Redesigning a nanobody against cytochrome c from Aquitalea sp. LB_tupeE

The target is a cytochrome c from Aquitalea sp. LB_tupeE, and the site poses a mixed chemical problem. The target's helices present acids, E30 and D31, close to basic R20 and K23, with H26 and L27 among them and small A34 and C35 alongside. Its loops add a greasy, proline-rich rim: P73, P75, P76, W77 and F80. A binder has to pair charges on one side and bury hydrophobic surface on the other.

The starting binder is a nanobody. Its R96 and R98 face the target's D31, its D104 pairs with the target's K23, and its Y53, F58, Y100 and L103 cover the greasier parts. Structures and binding outcomes alike are computed here; nothing has been measured at the bench. Each mutant is compared with the baseline, the best design so far. Residues are numbered sequentially along each chain, which for the nanobody differs from the usual antibody schemes.

Target sequence: MFFILNNAFASGYEANSSDRVSKLTHLVKEDCAACHGGLLKGGLGPALEKESLVMKSDDYLVKIILNGSPGTPMPPWSQFLTEDDAKWIVKWLRHH
Starting nanobody: DVQLVESGGGVVQPGGSLRLSCVASGYGVSISSAGWYRQAPGKEREKVAHILYNGNTFYADSAKGRFTISRDESKNTVYLQMNSLRPEDTAAYYCRARDYDNLDNYWGQGTLVTVSS

Predicted starting complex, target first:
């Protein structure tokens, strides 16, 4: 019998799936841009263009996304986003 | 399945007010952020207002000082209070909401607002 498969599929989980990546990209373009501006060129929050991020480490940016920036309107996102999600967002921001 | 239903649109004279409502319903629905968009005939859809999970609000320049987005979490409802309406506010108004637990995004079907004498 070759079907050990059904229980594994029923209890499986996903991290960084193509579906999740699509949703993260949409989140950045629609929800993050509400504060950082429609083309991420700045608004209430700072610009998130490649030139604005070049001197900041990936680890620093991931921590800002997850923990927020105290004393600013940038709220923490860790209750909704995983570290892997934040890493993906940082990667996306650096190449867009 | 989650549904967003807009209401409160209609015909109003310049200078008037309307309050749009967007009710979210469905199994397990949780609205973390929401926004209002509008599309006038022959124009691109534009963001009008947005409210984040922490209550922070953001407005397009065309809406600042005249429109207010708010949320009643107990009713899964998002509102857009529109004051000092102008003919250029005439558009179909759409609600968008996101559930941050799964990042799913939802659109309503829209409600028409017409501002004319």
């Amino acid at each position: 019998m070759f079907f050990i498969l059904n229980n594994a599929f029923a209890s499986g989980y996903e991290a960084n799936s193509s579906d999740r990546v699509s949703k993260l990209t949409h989140l950045v373009k629609e929800d993050c841009a509400a504060c950082h501006g429609g083309l991420l060129k700045g608004g209430l929050g700072p610009a998130l263009e490649k030139e604005s991020l070049v001197m900041k480490s990936d680890d620093y940016l991931v921590k800002i996304i997850l923990n927020g920036s105290p004393g600013t309107p940038m709220p923490p996102w860790s209750q909704f986003l995983t570290e892997d999600d934040a890493k993906w967002i940082v990667k996306w921001l650096r190449h867009h | 399945d989650v549904q967003l239903v807009e209401s409160g649109g209609g015909v109003v004279q310049p200078g008037g007010s309307l309050r749009l409502s967007c009710v979210a319903s469905g199994y397990g629905v949780s609205i973390s952020s929401a926004g209002w968009y509008r599309q006038a005939p022959g124009k691109e859809r534009e963001k009008v207002a947005h409210i984040l999970y922490n209550g922070n609000t953001f407005y397009a320049d065309s809406a600042k000082g005249r429109f207010t987005i708010s949320r009643d979490e107990s009713k899964n409802t998002v509102y857009l209070q529109m004051n000092s309406l102008r003919p250029e506010d005439t558009a179909a108004y759409y609600c968008r909401a996101r559930d941050y637990d799964n990042l799913d995004n939802y659109w309503g079907q829209g409600t028409l607002v017409t501002v004319s004498s």

1. The first mutant combines Y to W at position 53 (CDR2) with L to W at position 103 (CDR3). With both in place, affinity for the target will probably decrease, and by a large margin, so the baseline stays. Y53 lies against the target's P75, W77 and F80 and hydrogen-bonds to the backbone of P76; L103 sits among the target's R20, K23, L24 and L81. Neither tryptophan settles into a reliable modelled position. Added bulk may be the trouble, but the pair cannot be separated.

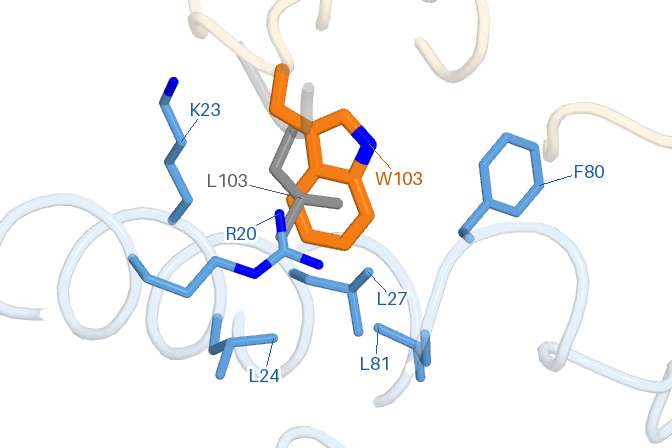
Close-up of L to W at position 103 near the target's R20, K23, L24, L27, F80 and L81, with the old side chain gray, the new one orange and the target's residues blue. Here and below, any dashes link polar atoms that lie close in one sampled model; some don't hold up in repeat predictions, and the text doesn't count them.

2. Swapping in H for D at position 101, in CDR3, is predicted to leave an equally good binder of the target, and the baseline is kept. D101 only grazes the target's F80, whereas H101 rests against it more fully. The imidazole ring probably suits an aromatic neighbor, but the extra contact brings no predicted gain.

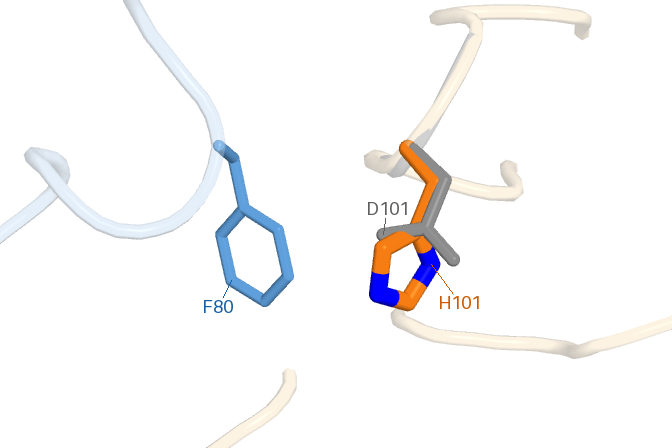
Close-up of D to H at position 101 beside the target's F80.

3. Next is F to D at position 58, at the end of CDR2. The predicted call is reduced binding, and the baseline stands. F58 covers the target's A34, C35 and L44, a small nonpolar patch. D58 has no dependable placement in the model. The likely reason is that a charged carboxylate gains nothing from such greasy surroundings.

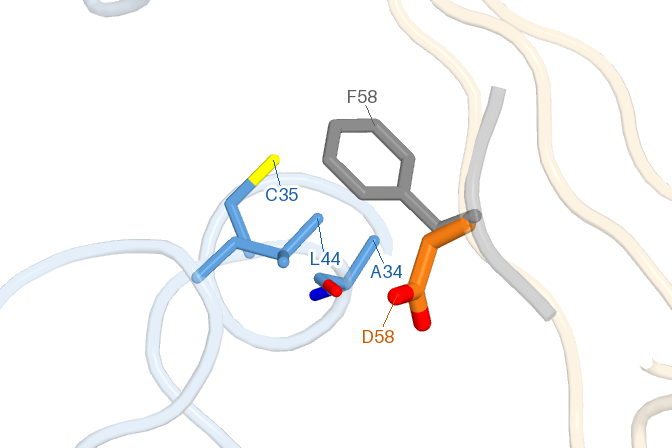
Close-up of F to D at position 58 near the target's A34, C35 and L44.

4. Engineered into the baseline, N to W at position 56 in CDR2 is predicted to preserve binding to the target, so it is not carried forward. N56 hydrogen-bonds to the backbone of the target's P73; W56 gives that up and lies against the proline instead. The two kinds of contact appear to offset each other.

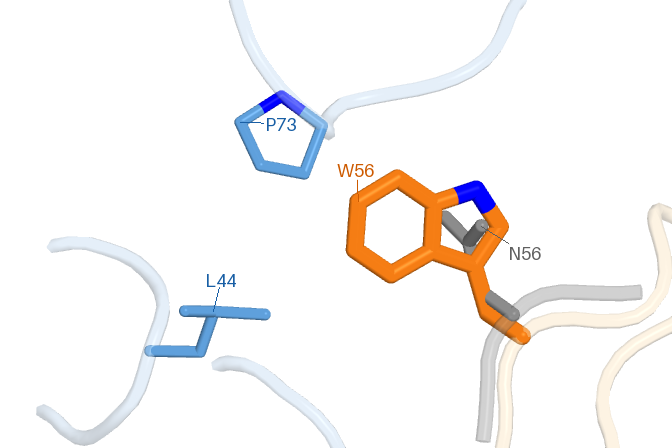
Close-up of N to W at position 56 near the target's L44 and P73.

5. If R98 in CDR3 becomes I, the target is expected to find the binder an unchanged partner, and the baseline remains. R98 forms a salt bridge with the target's D31 and a hydrogen bond to its H26. I98 keeps only nonpolar contact, with the target's L27 and E30, and R96 loses its own salt bridge to D31. Binder residue H50 now hydrogen-bonds to D31 and touches E30, which may compensate.

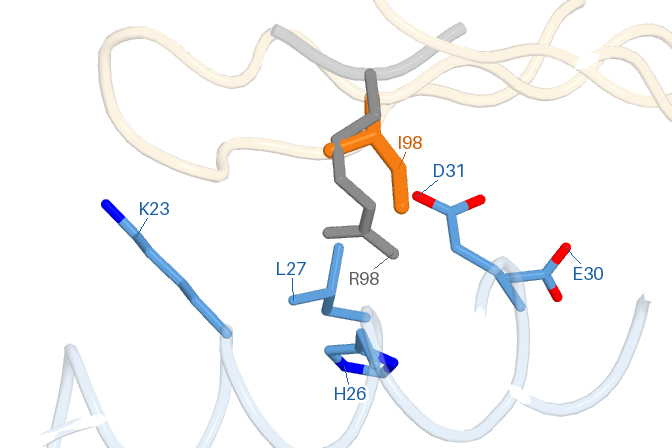
Close-up of R to I at position 98 near the target's K23, H26, L27, E30 and D31.

6. In the event of L to G at position 52, in CDR2, affinity for the target will probably decrease, again by a large margin; the baseline is unchanged. L52 makes only light contact with the target's D31 and W77, and G52 has no trustworthy position. Glycine removes the whole side chain and frees the backbone, which may cost more than those light contacts suggest.

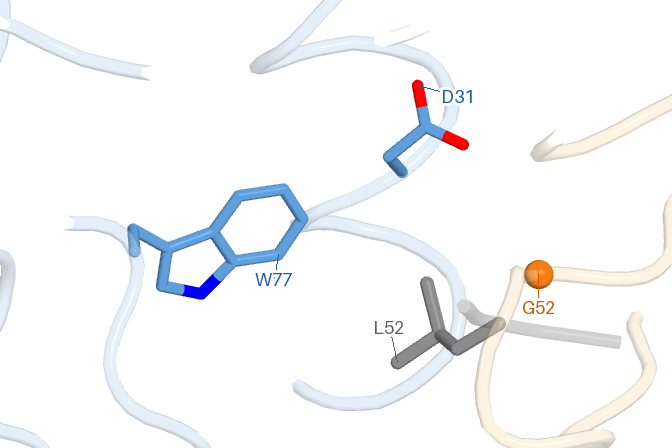
Close-up of L to G at position 52 near the target's D31 and W77.

7. Swapping in F for H at position 50, in CDR2, is predicted to leave a stronger binder of the target, and this mutant becomes the new baseline. H50 touches the target's A34; F50 reaches both A34 and D31. L52 also moves into firmer contact with the target's D31 and W77, while N56 loses its hydrogen bond to P73. A larger nonpolar ring probably fills this spot better than histidine.

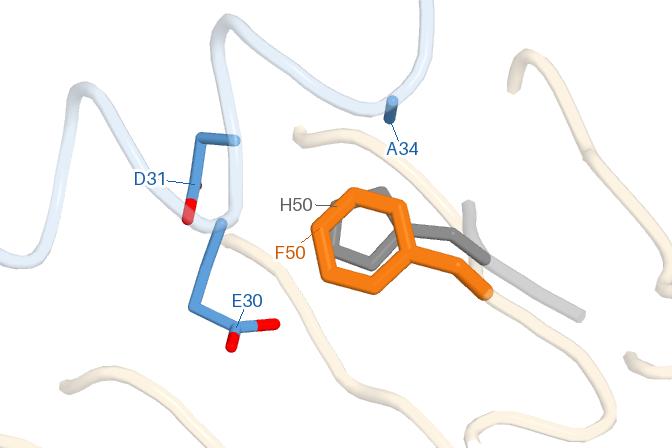
Close-up of H to F at position 50 near the target's E30, D31 and A34.

8. Consider S to R at position 32 (CDR1) together with L to S at position 52 (CDR2). The predicted call is a large reduction in binding, and the baseline, with F50, holds. R32 still touches the target's F80, as S32 did, but S52 keeps no steady contact where L52 had met D31 and W77. Elsewhere, S33 loses its hydrogen bond to D31 and R96 its salt bridge to E30. This mutant alone cannot apportion the blame.

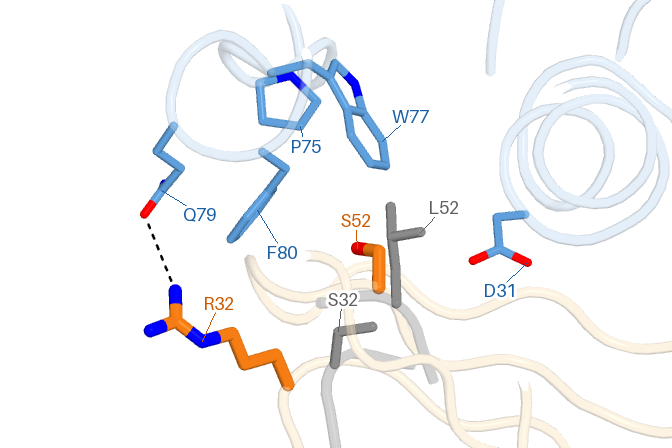
Close-up of S to R at position 32 and L to S at position 52 near the target's D31, P75, W77, Q79 and F80.

9. Now L to S at position 52 is tested alone. Engineered into the same baseline, it is predicted to loosen binding to the target greatly, and it is not kept. The model cannot place S52 with confidence. The loss of L52 is therefore enough by itself for a large drop, probably because a short polar side chain cannot replace leucine's nonpolar surface near the target's W77.

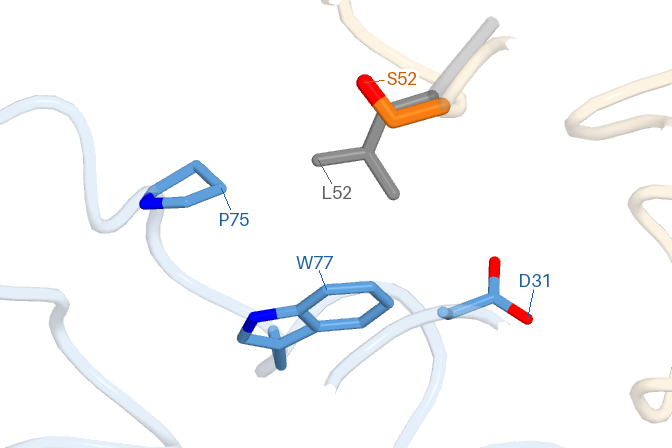
Close-up of L to S at position 52 near the target's D31, P75 and W77.

10. If R to Y at position 98 is engineered into this binder, the target is expected to find it a much looser partner; the baseline stays. R98 pairs with the target's D31, hydrogen-bonds to H26 and lies along L27. Y98 has no reliable modelled pose. Tyrosine can hydrogen-bond but carries no positive charge to answer the acid, a likely part of the loss.

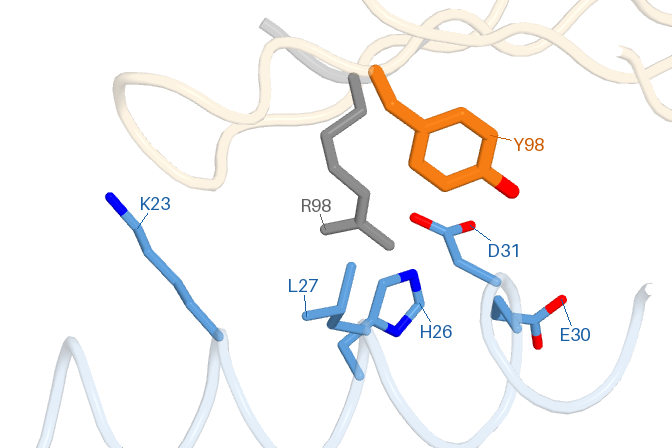
Close-up of R to Y at position 98 near the target's K23, H26, L27, E30 and D31.

11. In the event of L to Y at position 52, affinity for the target will probably decrease by a large margin, leaving the baseline in place. L52 touches the target's D31 and W77, while Y52 finds no settled position. Tyrosine is nonpolar over much of its ring, so greasiness alone is not enough here; its greater size may be the obstacle.

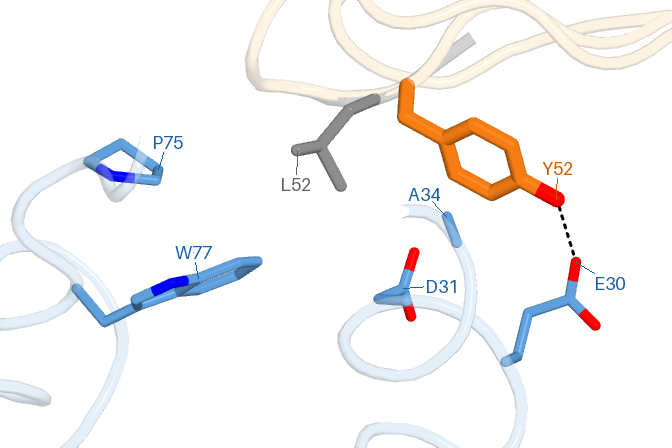
Close-up of L to Y at position 52 near the target's E30, D31, A34, P75 and W77.

12. Swapping in V for F at position 58 is predicted to leave a stronger binder of the target, and V58 joins F50 in the new baseline. V58 keeps contact with the target's A34 and C35 but gives up L44. L52 shifts from D31 to P75, and N56 regains its hydrogen bond to the backbone of P73. A compact nonpolar side chain probably suits these small target residues.

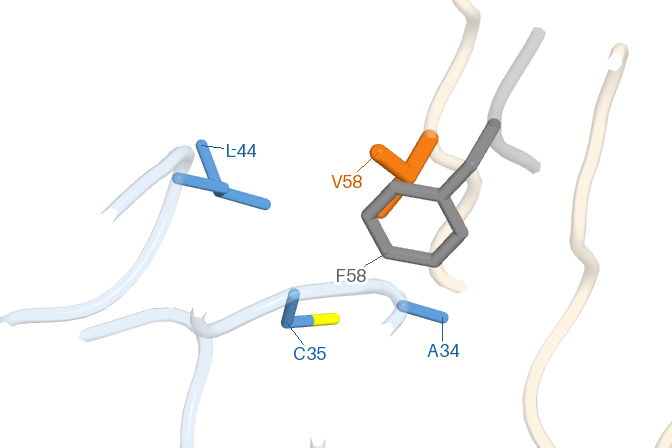
Close-up of F to V at position 58 near the target's A34, C35 and L44.

13. Next comes N to R at position 105, late in CDR3. The predicted call is a large reduction in binding, so the baseline is retained. N105 rests against the target's H26. R105 keeps that contact and adds a hydrogen bond to H26 and a salt bridge to E30, while R98 loses its contacts with H26. The new contacts look favorable and do not explain the drop; crowding another positive charge near R96 and R98 is one possibility.

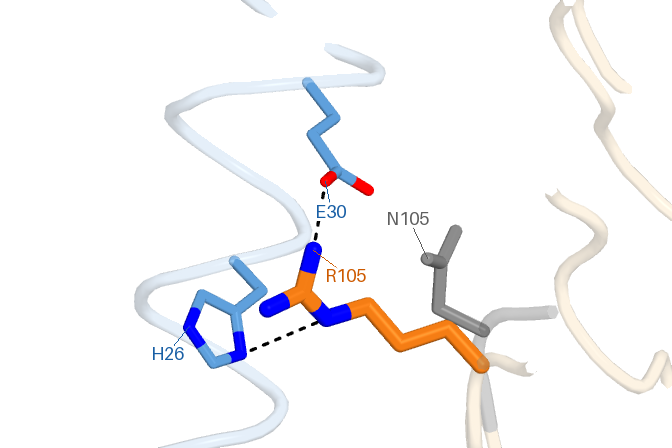
Close-up of N to R at position 105 near the target's H26 and E30.

14. This mutant pairs N to I at position 56 (CDR2) with D to R at position 101 (CDR3). Engineered into the baseline together, they are predicted to tighten binding to the target, and both are carried forward. I56 trades a hydrogen bond to the backbone of the target's P73 for nonpolar contact with that proline. R101, like D101, only grazes F80. L103 also gains contact with L81. Greasy contact at P73 may help, but neither substitution can claim the gain.

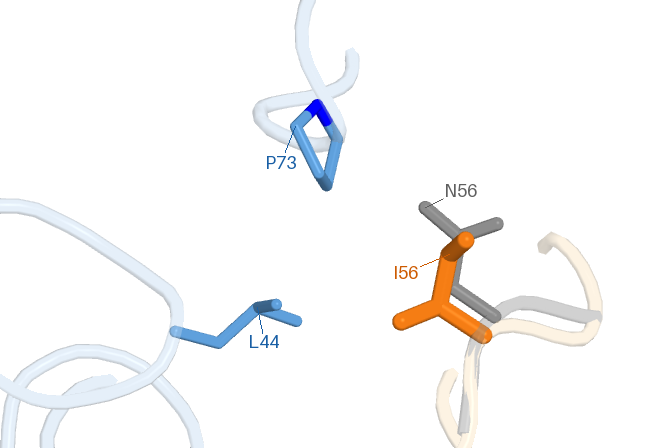
Close-up of N to I at position 56 near the target's L44 and P73.

15. If R98 becomes T in this new baseline, the target is expected to find the binder a looser partner, and the substitution is dropped. T98 only brushes the target's D31, losing the salt bridge as well as the contacts with H26 and L27. A new hydrogen bond from the backbone of N102 to K23 does not make up the difference. Threonine is probably too short, and it is uncharged.

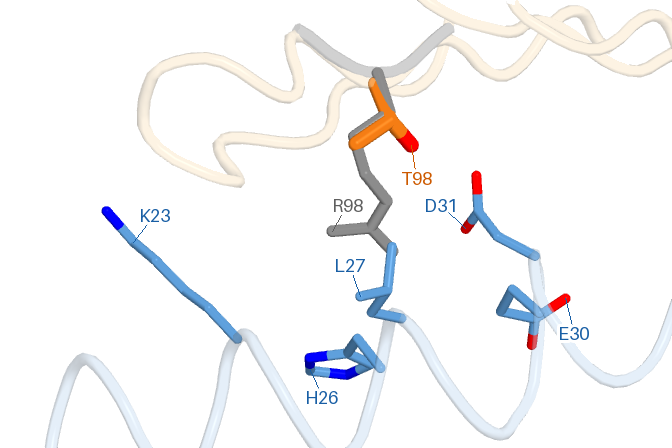
Close-up of R to T at position 98 near the target's K23, H26, L27, E30 and D31.

16. In the event of D to E at position 104, in CDR3, affinity for the target will probably stay put, and so does the baseline. Both side chains form a salt bridge with the target's K23, though L103 loses its contact with L81. The shared negative charge is the likely reason that the extra length matters little.

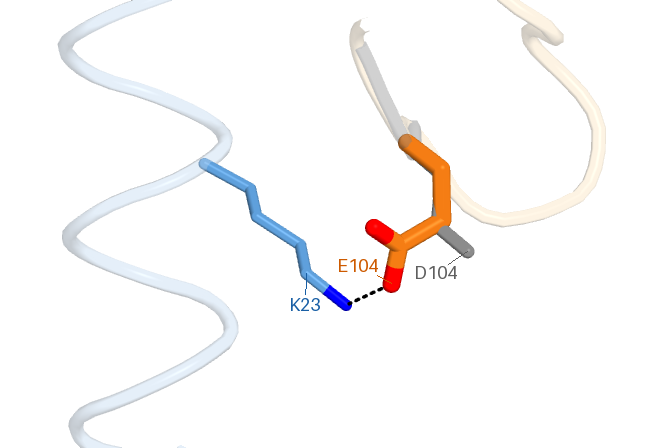
Close-up of D to E at position 104 near the target's K23.

17. Swapping in W for Y at position 100, in CDR3, is predicted to leave a much weaker binder of the target; the baseline is untouched. W100 still lies against the target's L27, D31, W77 and F80, but the hydrogen bond to D31 is gone. R98 also loses contact with H26, and L103 with L27. Losing tyrosine's hydroxyl probably hurts, though the contacts only partly account for so large a drop.

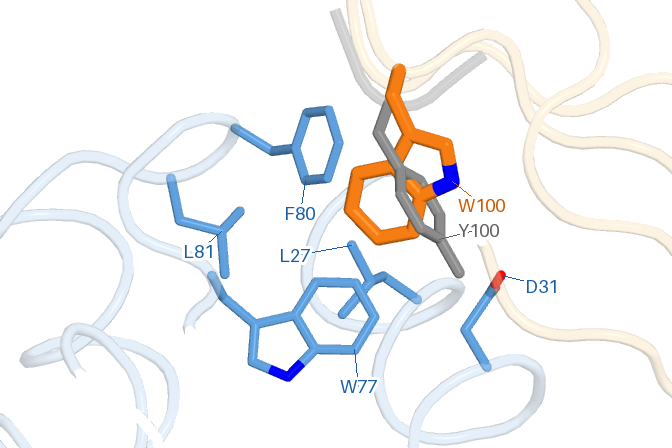
Close-up of Y to W at position 100 near the target's L27, D31, W77, F80 and L81.

18. With L to H at position 103, in CDR3, the predicted call is reduced binding, and the baseline persists. L103 nestles among the target's R20, K23, L24, L27 and L81. H103 keeps K23 and L27 and gains a hydrogen bond to the backbone of F80, but loses the other three. A more polar ring is probably a poor substitute for leucine against the target's leucines.

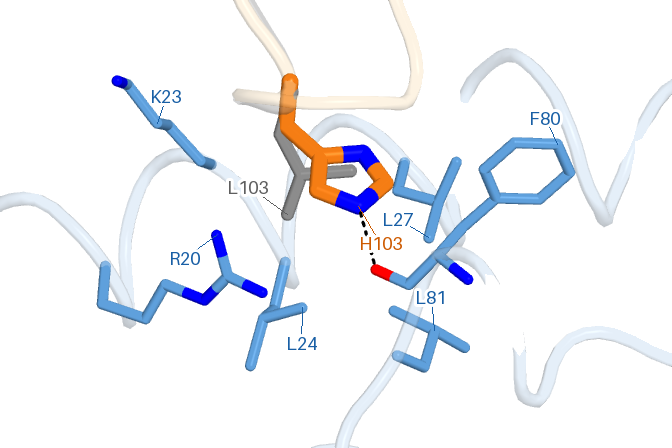
Close-up of L to H at position 103 near the target's R20, K23, L24, L27, F80 and L81.

19. Engineered into the baseline, R to V at position 98 is predicted to loosen binding to the target, so R98 remains. V98 barely meets the target's D31, and the salt bridge disappears. N105 picks up a hydrogen bond to H26, but S33 loses its own to D31. Valine has neither the charge nor the reach of arginine, the likely source of the loss.

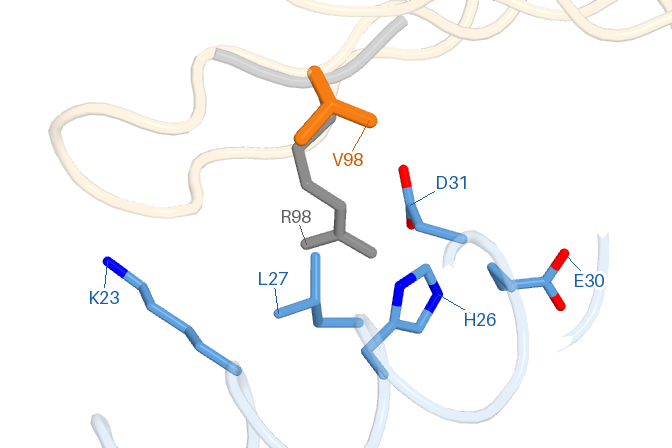
Close-up of R to V at position 98 near the target's K23, H26, L27, E30 and D31.

The best design is therefore the mutant from trial 14, with F50, I56, V58 and R101. It is predicted to bind far more strongly than the starting nanobody, and its modelled interface is a confident one.

Final nanobody: DVQLVESGGGVVQPGGSLRLSCVASGYGVSISSAGWYRQAPGKEREKVAFILYNGITVYADSAKGRFTISRDESKNTVYLQMNSLRPEDTAAYYCRARDYRNLDNYWGQGTLVTVSS

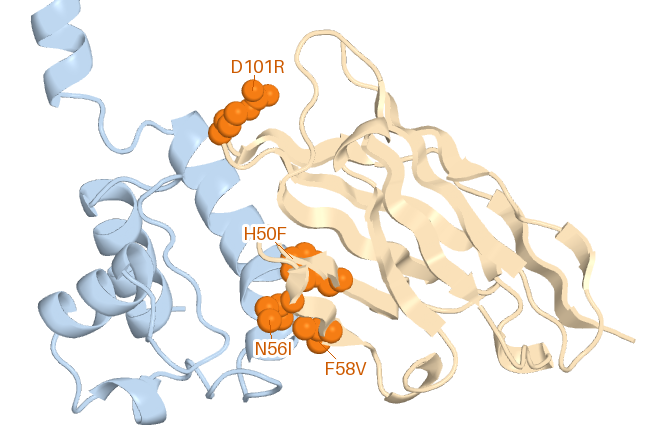
The whole final complex, with the target pale blue, the binder pale orange and the side chains that differ from the start shown as orange spheres.

What this target wants, as far as the predictions go, is a nonpolar CDR2 beside a charged and aromatic CDR3. At position 50 they favor phenylalanine over histidine, against the target's A34 and D31. At position 52 they favor leucine: glycine, serine and tyrosine all bring large predicted losses. Position 58 favors a compact nonpolar side chain, with valine ahead of phenylalanine and aspartate to be avoided beside A34 and C35. Position 56 tolerates a nonpolar residue against P73, but the gain with isoleucine came together with R101, so its own share is unknown.

In CDR3, arginine at position 98 is the safest choice for meeting the target's D31 and H26. Isoleucine held level in the starting design, but tyrosine, threonine and valine all fell behind in later baselines. Position 100 favors tyrosine over tryptophan, and position 103 favors leucine over histidine; tryptophan there was tried only alongside W53. Position 104 needs an acid for K23, and either aspartate or glutamate serves. At position 105, arginine is best avoided despite its apparent salt bridge to E30, a reminder that an added contact is not always a predicted gain.